A binder for this site on a PHP domain protein from Bacillota has to cover a mostly helical surface of mixed chemistry. Alanines and larger aliphatic side chains lie among glutamines and acidic residues, so burying the nonpolar surface risks stripping water from polar groups, which then need new partners.

Target sequence: MIYLDLHTHTVVSGHAYSTLNENIAAAKENGLTIYGVSDHTPKMPGSTHLFYFRNLHVVPEFVQGIRVLKGAELNVLDVEGHVDLDESTLKMLDYAIASLHVPCFGTEHTEAENTQAMINAVQNPYVKILGHPDDSRYPIDQEAVVLACKATHTLVEVNNSSMNPKSSRVGGRENMLGMLRYCKQHGVPVLFGSDAHYCDAIGRFQRCEEVCAAAEFPASLIVNSNPELIFEYFNLKVE

Starting nanobody: DVQLQASGGGSVQAGGSLRLSCVASQNLDDNFVVGWYRQVPGSQRERVALIVLSVTDYAGSVEGRFTISRDNAKNSIYLQMNNLKPEDSAVYYCRALSGRLYWGQGTQVTVSS

This is the structural model for those sequences.
């Protein structure tokens, strides 16, 4: 049983096409019990002001019987791992994803610089998830990044959209296989994310399941279906 | 720029020990990813040991025999090599990463039967 999807976008992200209520309804229809909203933060072109994130608490804890977590997909801004929400805003959220995005971080960095940016970003205590570390436009030392996630108690995302052949992310399946082998070797849990930009994609993890099967990745390290890991990382009881 | 100076190599009989040292020209703080690599002529460099934040990792061929450590106050990285085998013979390189990748000059380790 898959309980949650925490990487999701609404119209607030600027290039997504569903409302919060439409996403929650899709989560319910697909049998999820937990839904997380994680819109892009202000440096993403077309996204919203930080006040959106500071006011997410007006959304009830449960909507349509679904537990709603309030999150953000943070933009990593530089090699030092700075992100585009301040600490006062971050502490109001239930979780945050840290990701490298072209319009915010750029693609001019070396493998060593990309690696350092991710290692620094996961040291931020509000970052629980390292977003889509699967794009060849950002070459990285995969084992060093996985070990940093282990050190900081940070989840590695398996992003369902990155492995779509139409994705702008390059080499997503092959890169994710590499990451999964290191996660398996070092006992680092992973989190499936839909990265849905339209509500039909909420809770759909077919490509995540296929790549995990190809890597022979243990189900015990997949957070979405593991009540003990959900409690460990999010302090939520699902059963 | 960080310059790394590796030392401590030499010749030893099988079963012996050596301690490699690598001194950095600048502060090595905990954000540096530090490690030791080795290279046999005609092969690629292979990772021997690595420190990432609070986590250490070793190649399977050296686990239990080698210990990586760091002393940030001395800007130094160490590799304690125990129970050396002839297959450990190689040029050993220290490596540091913090936004840029830095390599030390190699130090030769030769283990005779």

All structures here are models, and every effect on binding is a computed estimate that no experiment has tested.

At the start, the binder's CDR2 lays Val52, Leu53 and Val55 across the target's Ala144, Leu147, Ala148 and Ala151. Binder Arg47 forms salt bridges with target Asp141 and Glu143, and binder Arg95 also pairs with Asp141. CDR3 meets target Ala112 and Gln116, while Asn31 in CDR1 hydrogen-bonds to target Gln123. Each mutant is built on and compared with the working design, the best so far, initially this nanobody.

## Position 54 in CDR2

Ser54Asn leaves predicted affinity about where it was. The serine only grazes target Ala151, and the asparagine does the same, so the longer polar side chain finds no new partner. Binder Asp57 picks up a contact with target Leu147, to no evident benefit, and the serine stays.

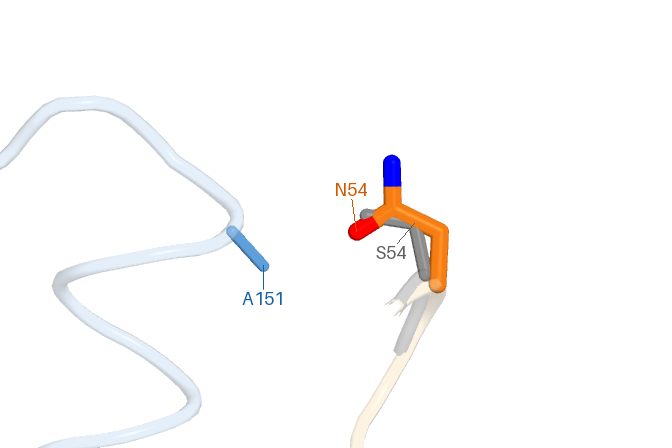
Ser54Asn beside target Ala151, with the old side chain in gray, the new one in orange and the target in blue. In every panel, a dashed line is a polar contact in that particular model; a bond that most other predictions lack is treated as absent in the text.

## Position 99 in CDR3

The predicted effect of Gly99Ser is neutral. Glycine's backbone hydrogen-bonds to target Gln116, whereas serine loses that bond and merely brushes target Val79, Thr110, Ala112, Glu113 and Gln116. The backbone bond seems dispensable, but the exchange gains nothing and is not kept.

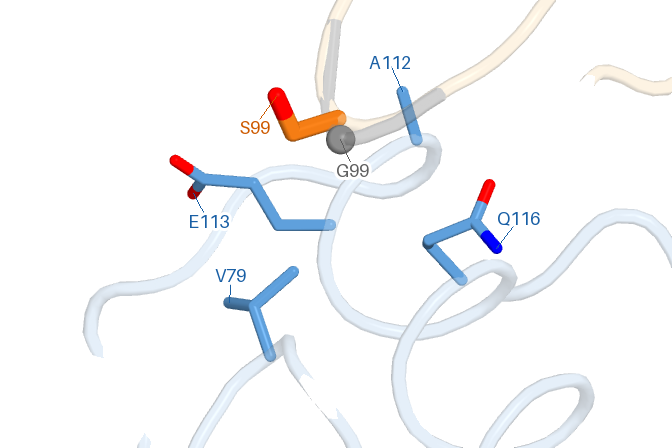
Gly99Ser with target Val79, Ala112, Glu113 and Gln116.

## Tryptophan at position 97

With Leu97Trp, predicted affinity falls sharply. This CDR3 leucine rests against target Ala112 and Gln116, and with tryptophan in its place the binder cannot be reliably positioned on the target. The fused rings may be too bulky for the space, although there are no dependable contacts to confirm it. The mutation is dropped.

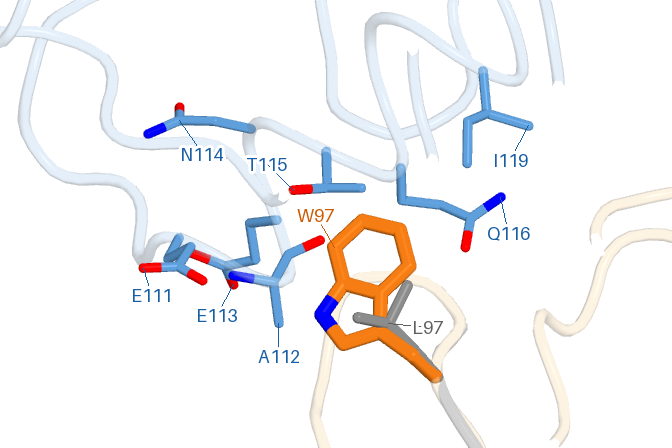
Leu97Trp laid onto the earlier design's pose, near target Ala112, Thr115, Gln116 and Ile119.

## Tyrosine at position 57

Asp57Tyr is about level with the working design by the score. In CDR2, the aspartate lies against target His186 and close to the like charge of target Glu143. Tyrosine removes that charge and contacts both residues. Its bulk may offset the electrostatic relief, but the contacts leave the question open. The working design is unchanged.

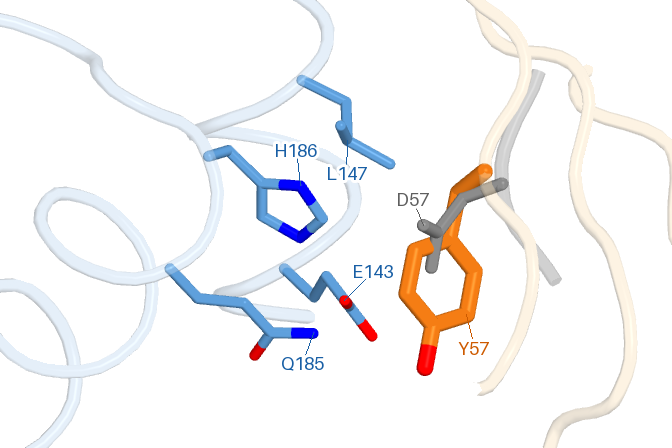
Asp57Tyr with target Glu143, Leu147, Gln185 and His186.

## Isoleucine at position 98

Ser98Ile is expected neither to help nor to hurt. Either side chain at this CDR3 position only skims target Gln116. Elsewhere, binder Asp57 shifts from target His186 to Leu147, binder Leu97 reaches target Thr115, and binder Asn31 loses its hydrogen bond to target Gln123. Extra hydrocarbon appears to offer little beside a glutamine, and the mutant is set aside.

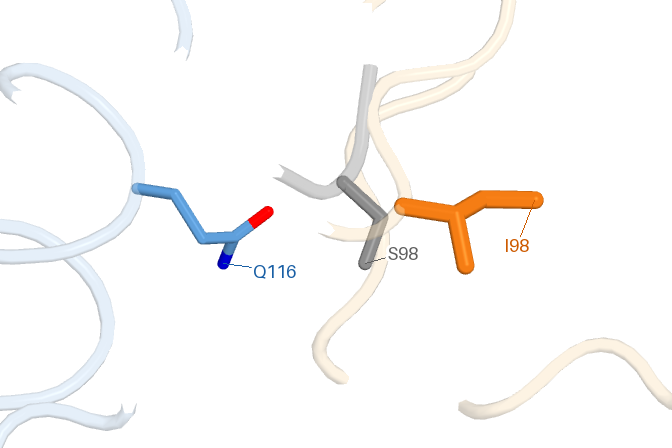
Ser98Ile next to target Gln116.

## Tyrosine at position 50

Leu50Tyr is inferior by the score. The CDR2 leucine makes only glancing contact with target Leu147, while tyrosine reaches target Asp141 with a hydrogen bond. Binder Val33, Leu53 and Leu97 gain contacts with target Ala144, Ile119 and Thr115, respectively, but binder Val55 comes off target Leu147. The ring may disturb the seating of CDR2 more than these gains repay. Leucine is retained.

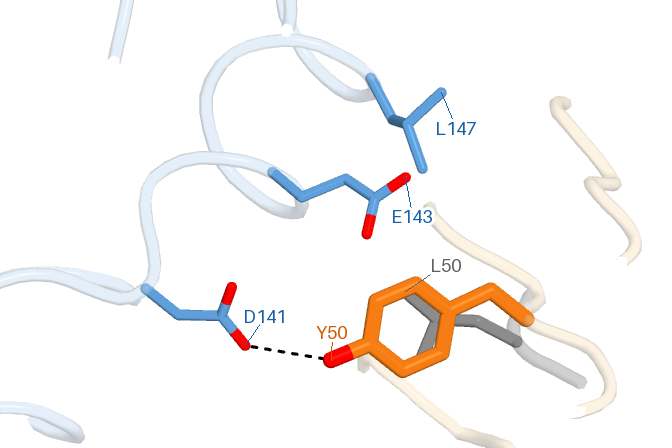
Leu50Tyr with target Asp141, Glu143 and Leu147.

## Proline at position 97

Leu97Pro is expected to hurt badly. Leucine's packing against target Ala112 and Gln116 dwindles to a faint touch on Ala112. Binder Gly99 loses its bond to target Gln116 and binder Asp57 leaves target His186, although binder Leu53 gains target Ile119. Proline restricts the backbone and lacks an amide hydrogen, so it plausibly distorts CDR3. It is not carried forward.

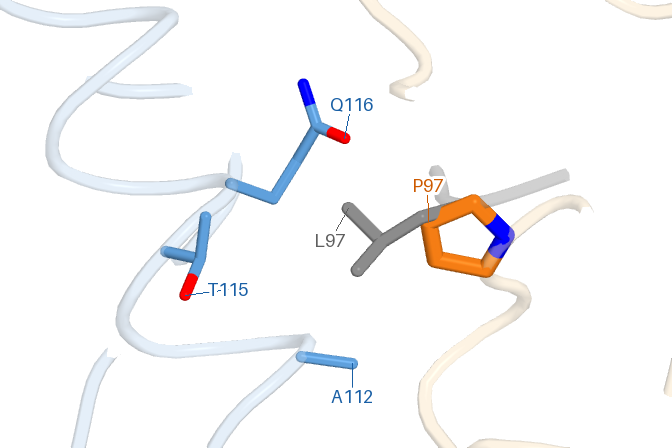
Leu97Pro with target Ala112, Thr115 and Gln116.

## Aspartate at position 97

Predicted affinity hardly moves with Leu97Asp. Aspartate keeps leucine's contact with target Ala112 but gives up Gln116. The salt bridge from binder Arg95 to target Asp141 and the Gly99 backbone bond both go, while binder Leu53 gains target Ile119. The contacts do not explain why these losses cost so little, but the position evidently tolerates a small charged residue. The working design keeps leucine.

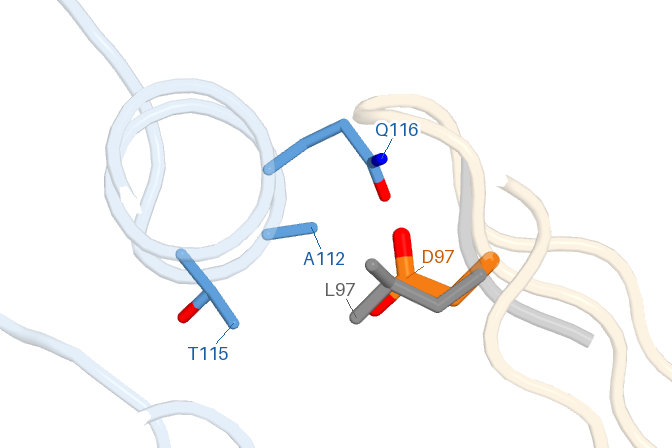
Leu97Asp beside target Ala112, Thr115 and Gln116.

## Phenylalanine at position 53

The predicted effect of Leu53Phe is strongly negative. This CDR2 leucine nestles against target Gln123, Ala148 and Ala151, and the phenylalanine mutant yields no trustworthy model of the complex. Both residues are hydrophobic, so I suspect shape: a flat, rigid ring may not settle over the alanines as a branched aliphatic chain does. The mutant is discarded.

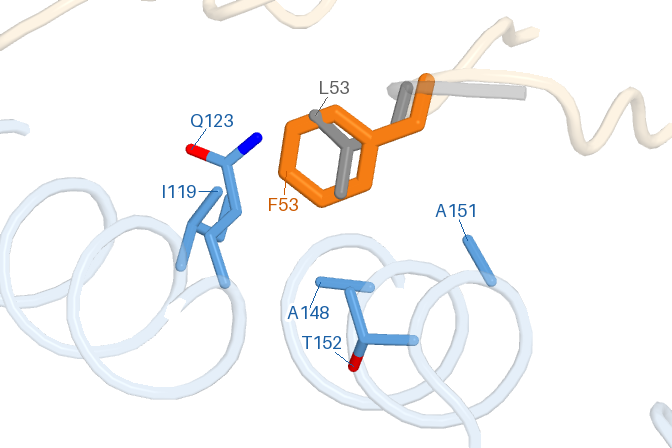
Leu53Phe with target Ile119, Gln123, Ala148, Ala151 and Thr152.

## Position 101 in CDR3

Predicted affinity falls with Leu101Arg. Leucine just reaches target Ala112, whereas arginine forms a salt bridge with target Glu111. The new contact alone does not account for the decline, though an ion pair at an interface rim often fails to repay the cost of ordering and partly desolvating a long side chain. Leucine stays.

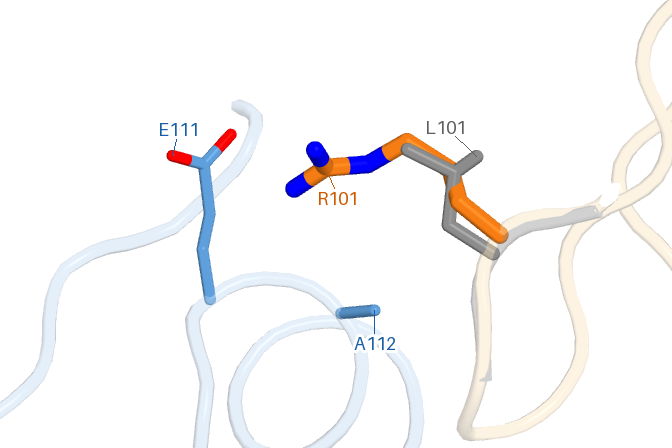
Leu101Arg near target Glu111 and Ala112.

## Arginine at position 53

Leu53Arg is far inferior by the score. Leucine's fit against target Gln123, Ala148 and Ala151 gives way to a complex whose arrangement is uncertain. A charge would be poorly served over alanine methyl groups, but since phenylalanine also fares badly, excess size is the likelier shared cause. The mutation is rejected.

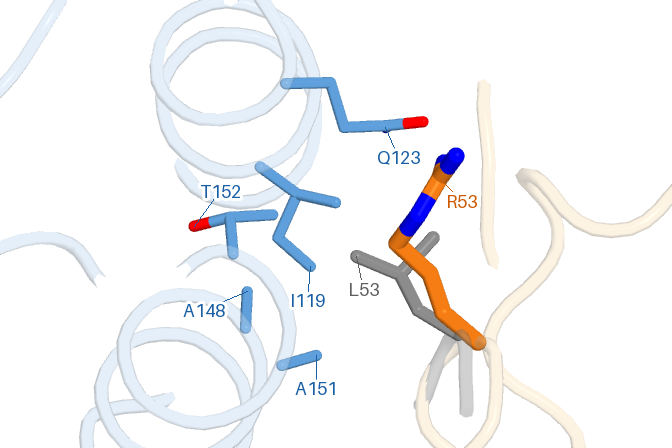
Leu53Arg laid onto the earlier design's pose, with target Ile119, Gln123, Ala148 and Ala151.

## Tyrosine at position 97

Predicted affinity rises with Leu97Tyr. Where leucine lay against target Ala112 and Gln116, tyrosine covers Ala112 and Thr115 and hydrogen-bonds to target Asp141. Binder Leu53 gains target Ile119 and binder Gly99 loses its backbone bond, but both changes also accompany proline and aspartate here, so they are unlikely to explain the gain. More probably, tyrosine's ring is slim enough to fit where tryptophan's does not, and carries a hydroxyl to the carboxylate. This mutant becomes the working design.

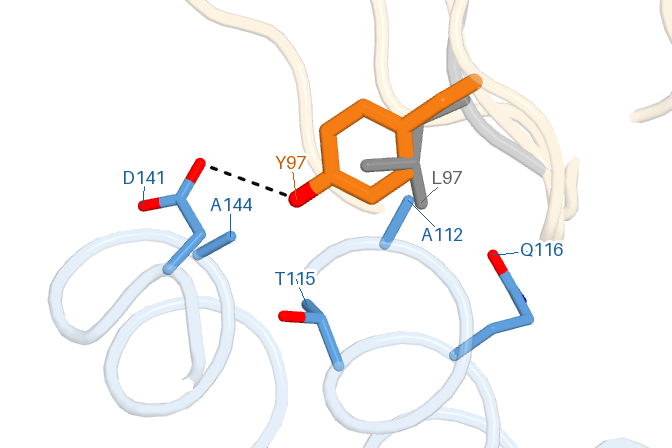
Leu97Tyr with target Ala112, Thr115, Gln116, Asp141 and Ala144.

## Asparagine at position 98

Ser98Asn, added to Leu97Tyr, is expected to help. Serine scarcely reaches target Gln116, but asparagine both lies against it and hydrogen-bonds to it. Binder Leu50 also settles onto target Ala144. An amide can donate and accept hydrogen bonds, which likely makes it a better partner for glutamine than isoleucine, although isoleucine was tried before Tyr97 was present. Asn98 joins the working design.

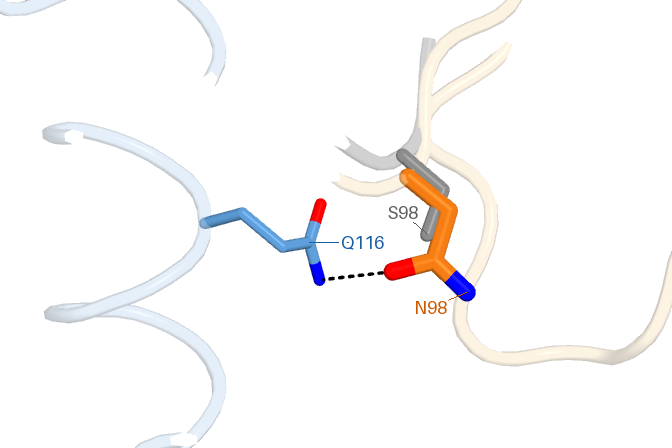
Ser98Asn next to target Gln116.

## Histidine at position 50

Leu50His brings a steep fall in predicted affinity. In the working design the leucine now rests on target Ala144, and with histidine no convincing placement of the binder emerges. Taken with the tyrosine mutant, this suggests that the position suits an aliphatic side chain better than a polar aromatic ring. Leucine is kept.

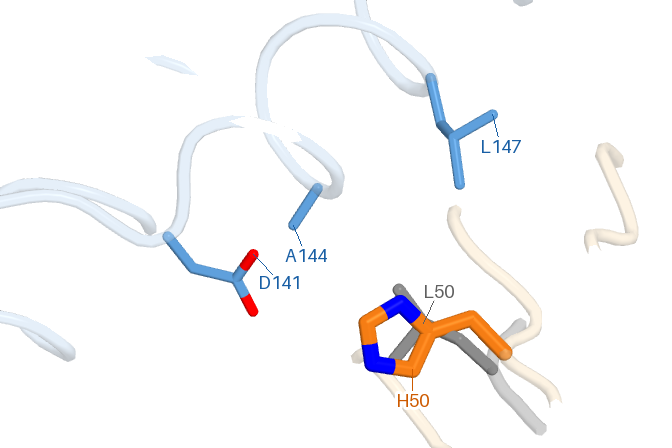
Leu50His with target Asp141, Ala144 and Leu147.

## Glycine at position 57

Asp57Gly is superior by the score. It removes the carboxylate near target Glu143 and gives up the packing on target His186, leaving only slight contact with these residues and Leu147. Meanwhile, binder Leu50 gains target Glu143 and Leu147, and binder Val52 gains target Ile119. Tyrosine also removes the charge without a predicted benefit, so glycine's small size or flexibility probably matters, letting CDR2 sit closer. The mutation is kept.

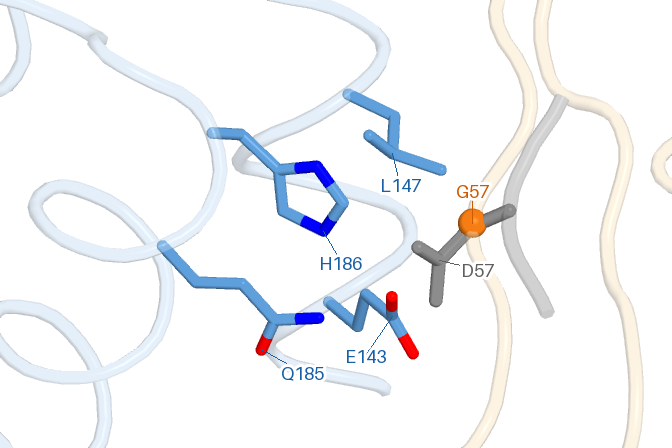
Asp57Gly with target Glu143, Leu147, Gln185 and His186.

## What this target asks of a binder

The best design is Asp57Gly + Leu97Tyr + Ser98Asn. It is far superior to the starting nanobody by the score, and its interface is modeled with confidence.

Final sequence: DVQLQASGGGSVQAGGSLRLSCVASQNLDDNFVVGWYRQVPGSQRERVALIVLSVTGYAGSVEGRFTISRDNAKNSIYLQMNNLKPEDSAVYYCRAYNGRLYWGQGTQVTVSS

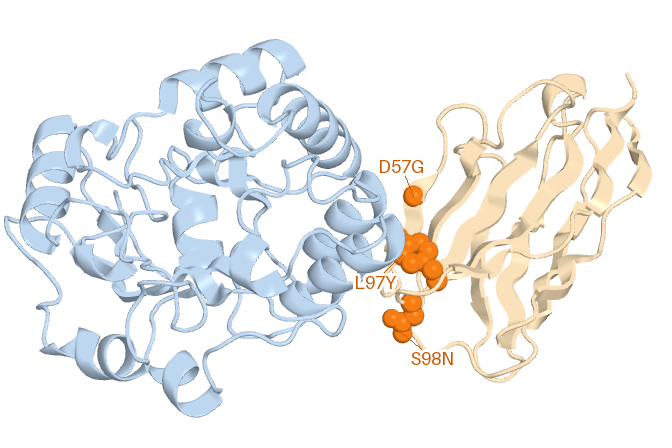
The whole final complex, with the target in pale blue, the binder in pale orange and the side chains that differ from the start as orange spheres.

The predictions favor an aliphatic core, with binder Leu50, Val52, Leu53 and Val55 covering target Ile119, Ala144, Leu147, Ala148 and Ala151. Around it they favor matched polar partners: binder Arg47 and Arg95 at the target's acidic Asp141 and Glu143 patch, and binder Asn31 hydrogen-bonding to target Gln116, Asn120 and Gln123. The valines, arginines and Asn31 are never mutated, so their roles rest on modeled contacts alone.

In CDR3, the preferred residues are tyrosine at 97, which combines packing with a bond to target Asp141, and asparagine at 98, facing target Gln116. At binder position 57, beside target Glu143, glycine is favored over an acid or a large ring.

The predictions argue against phenylalanine or arginine at binder position 53, polar rings at 50, tryptophan or proline at 97, and arginine at 101. A new hydrogen bond or salt bridge is not enough by itself, and appears most useful when the side chain also packs well and leaves the aliphatic core seated.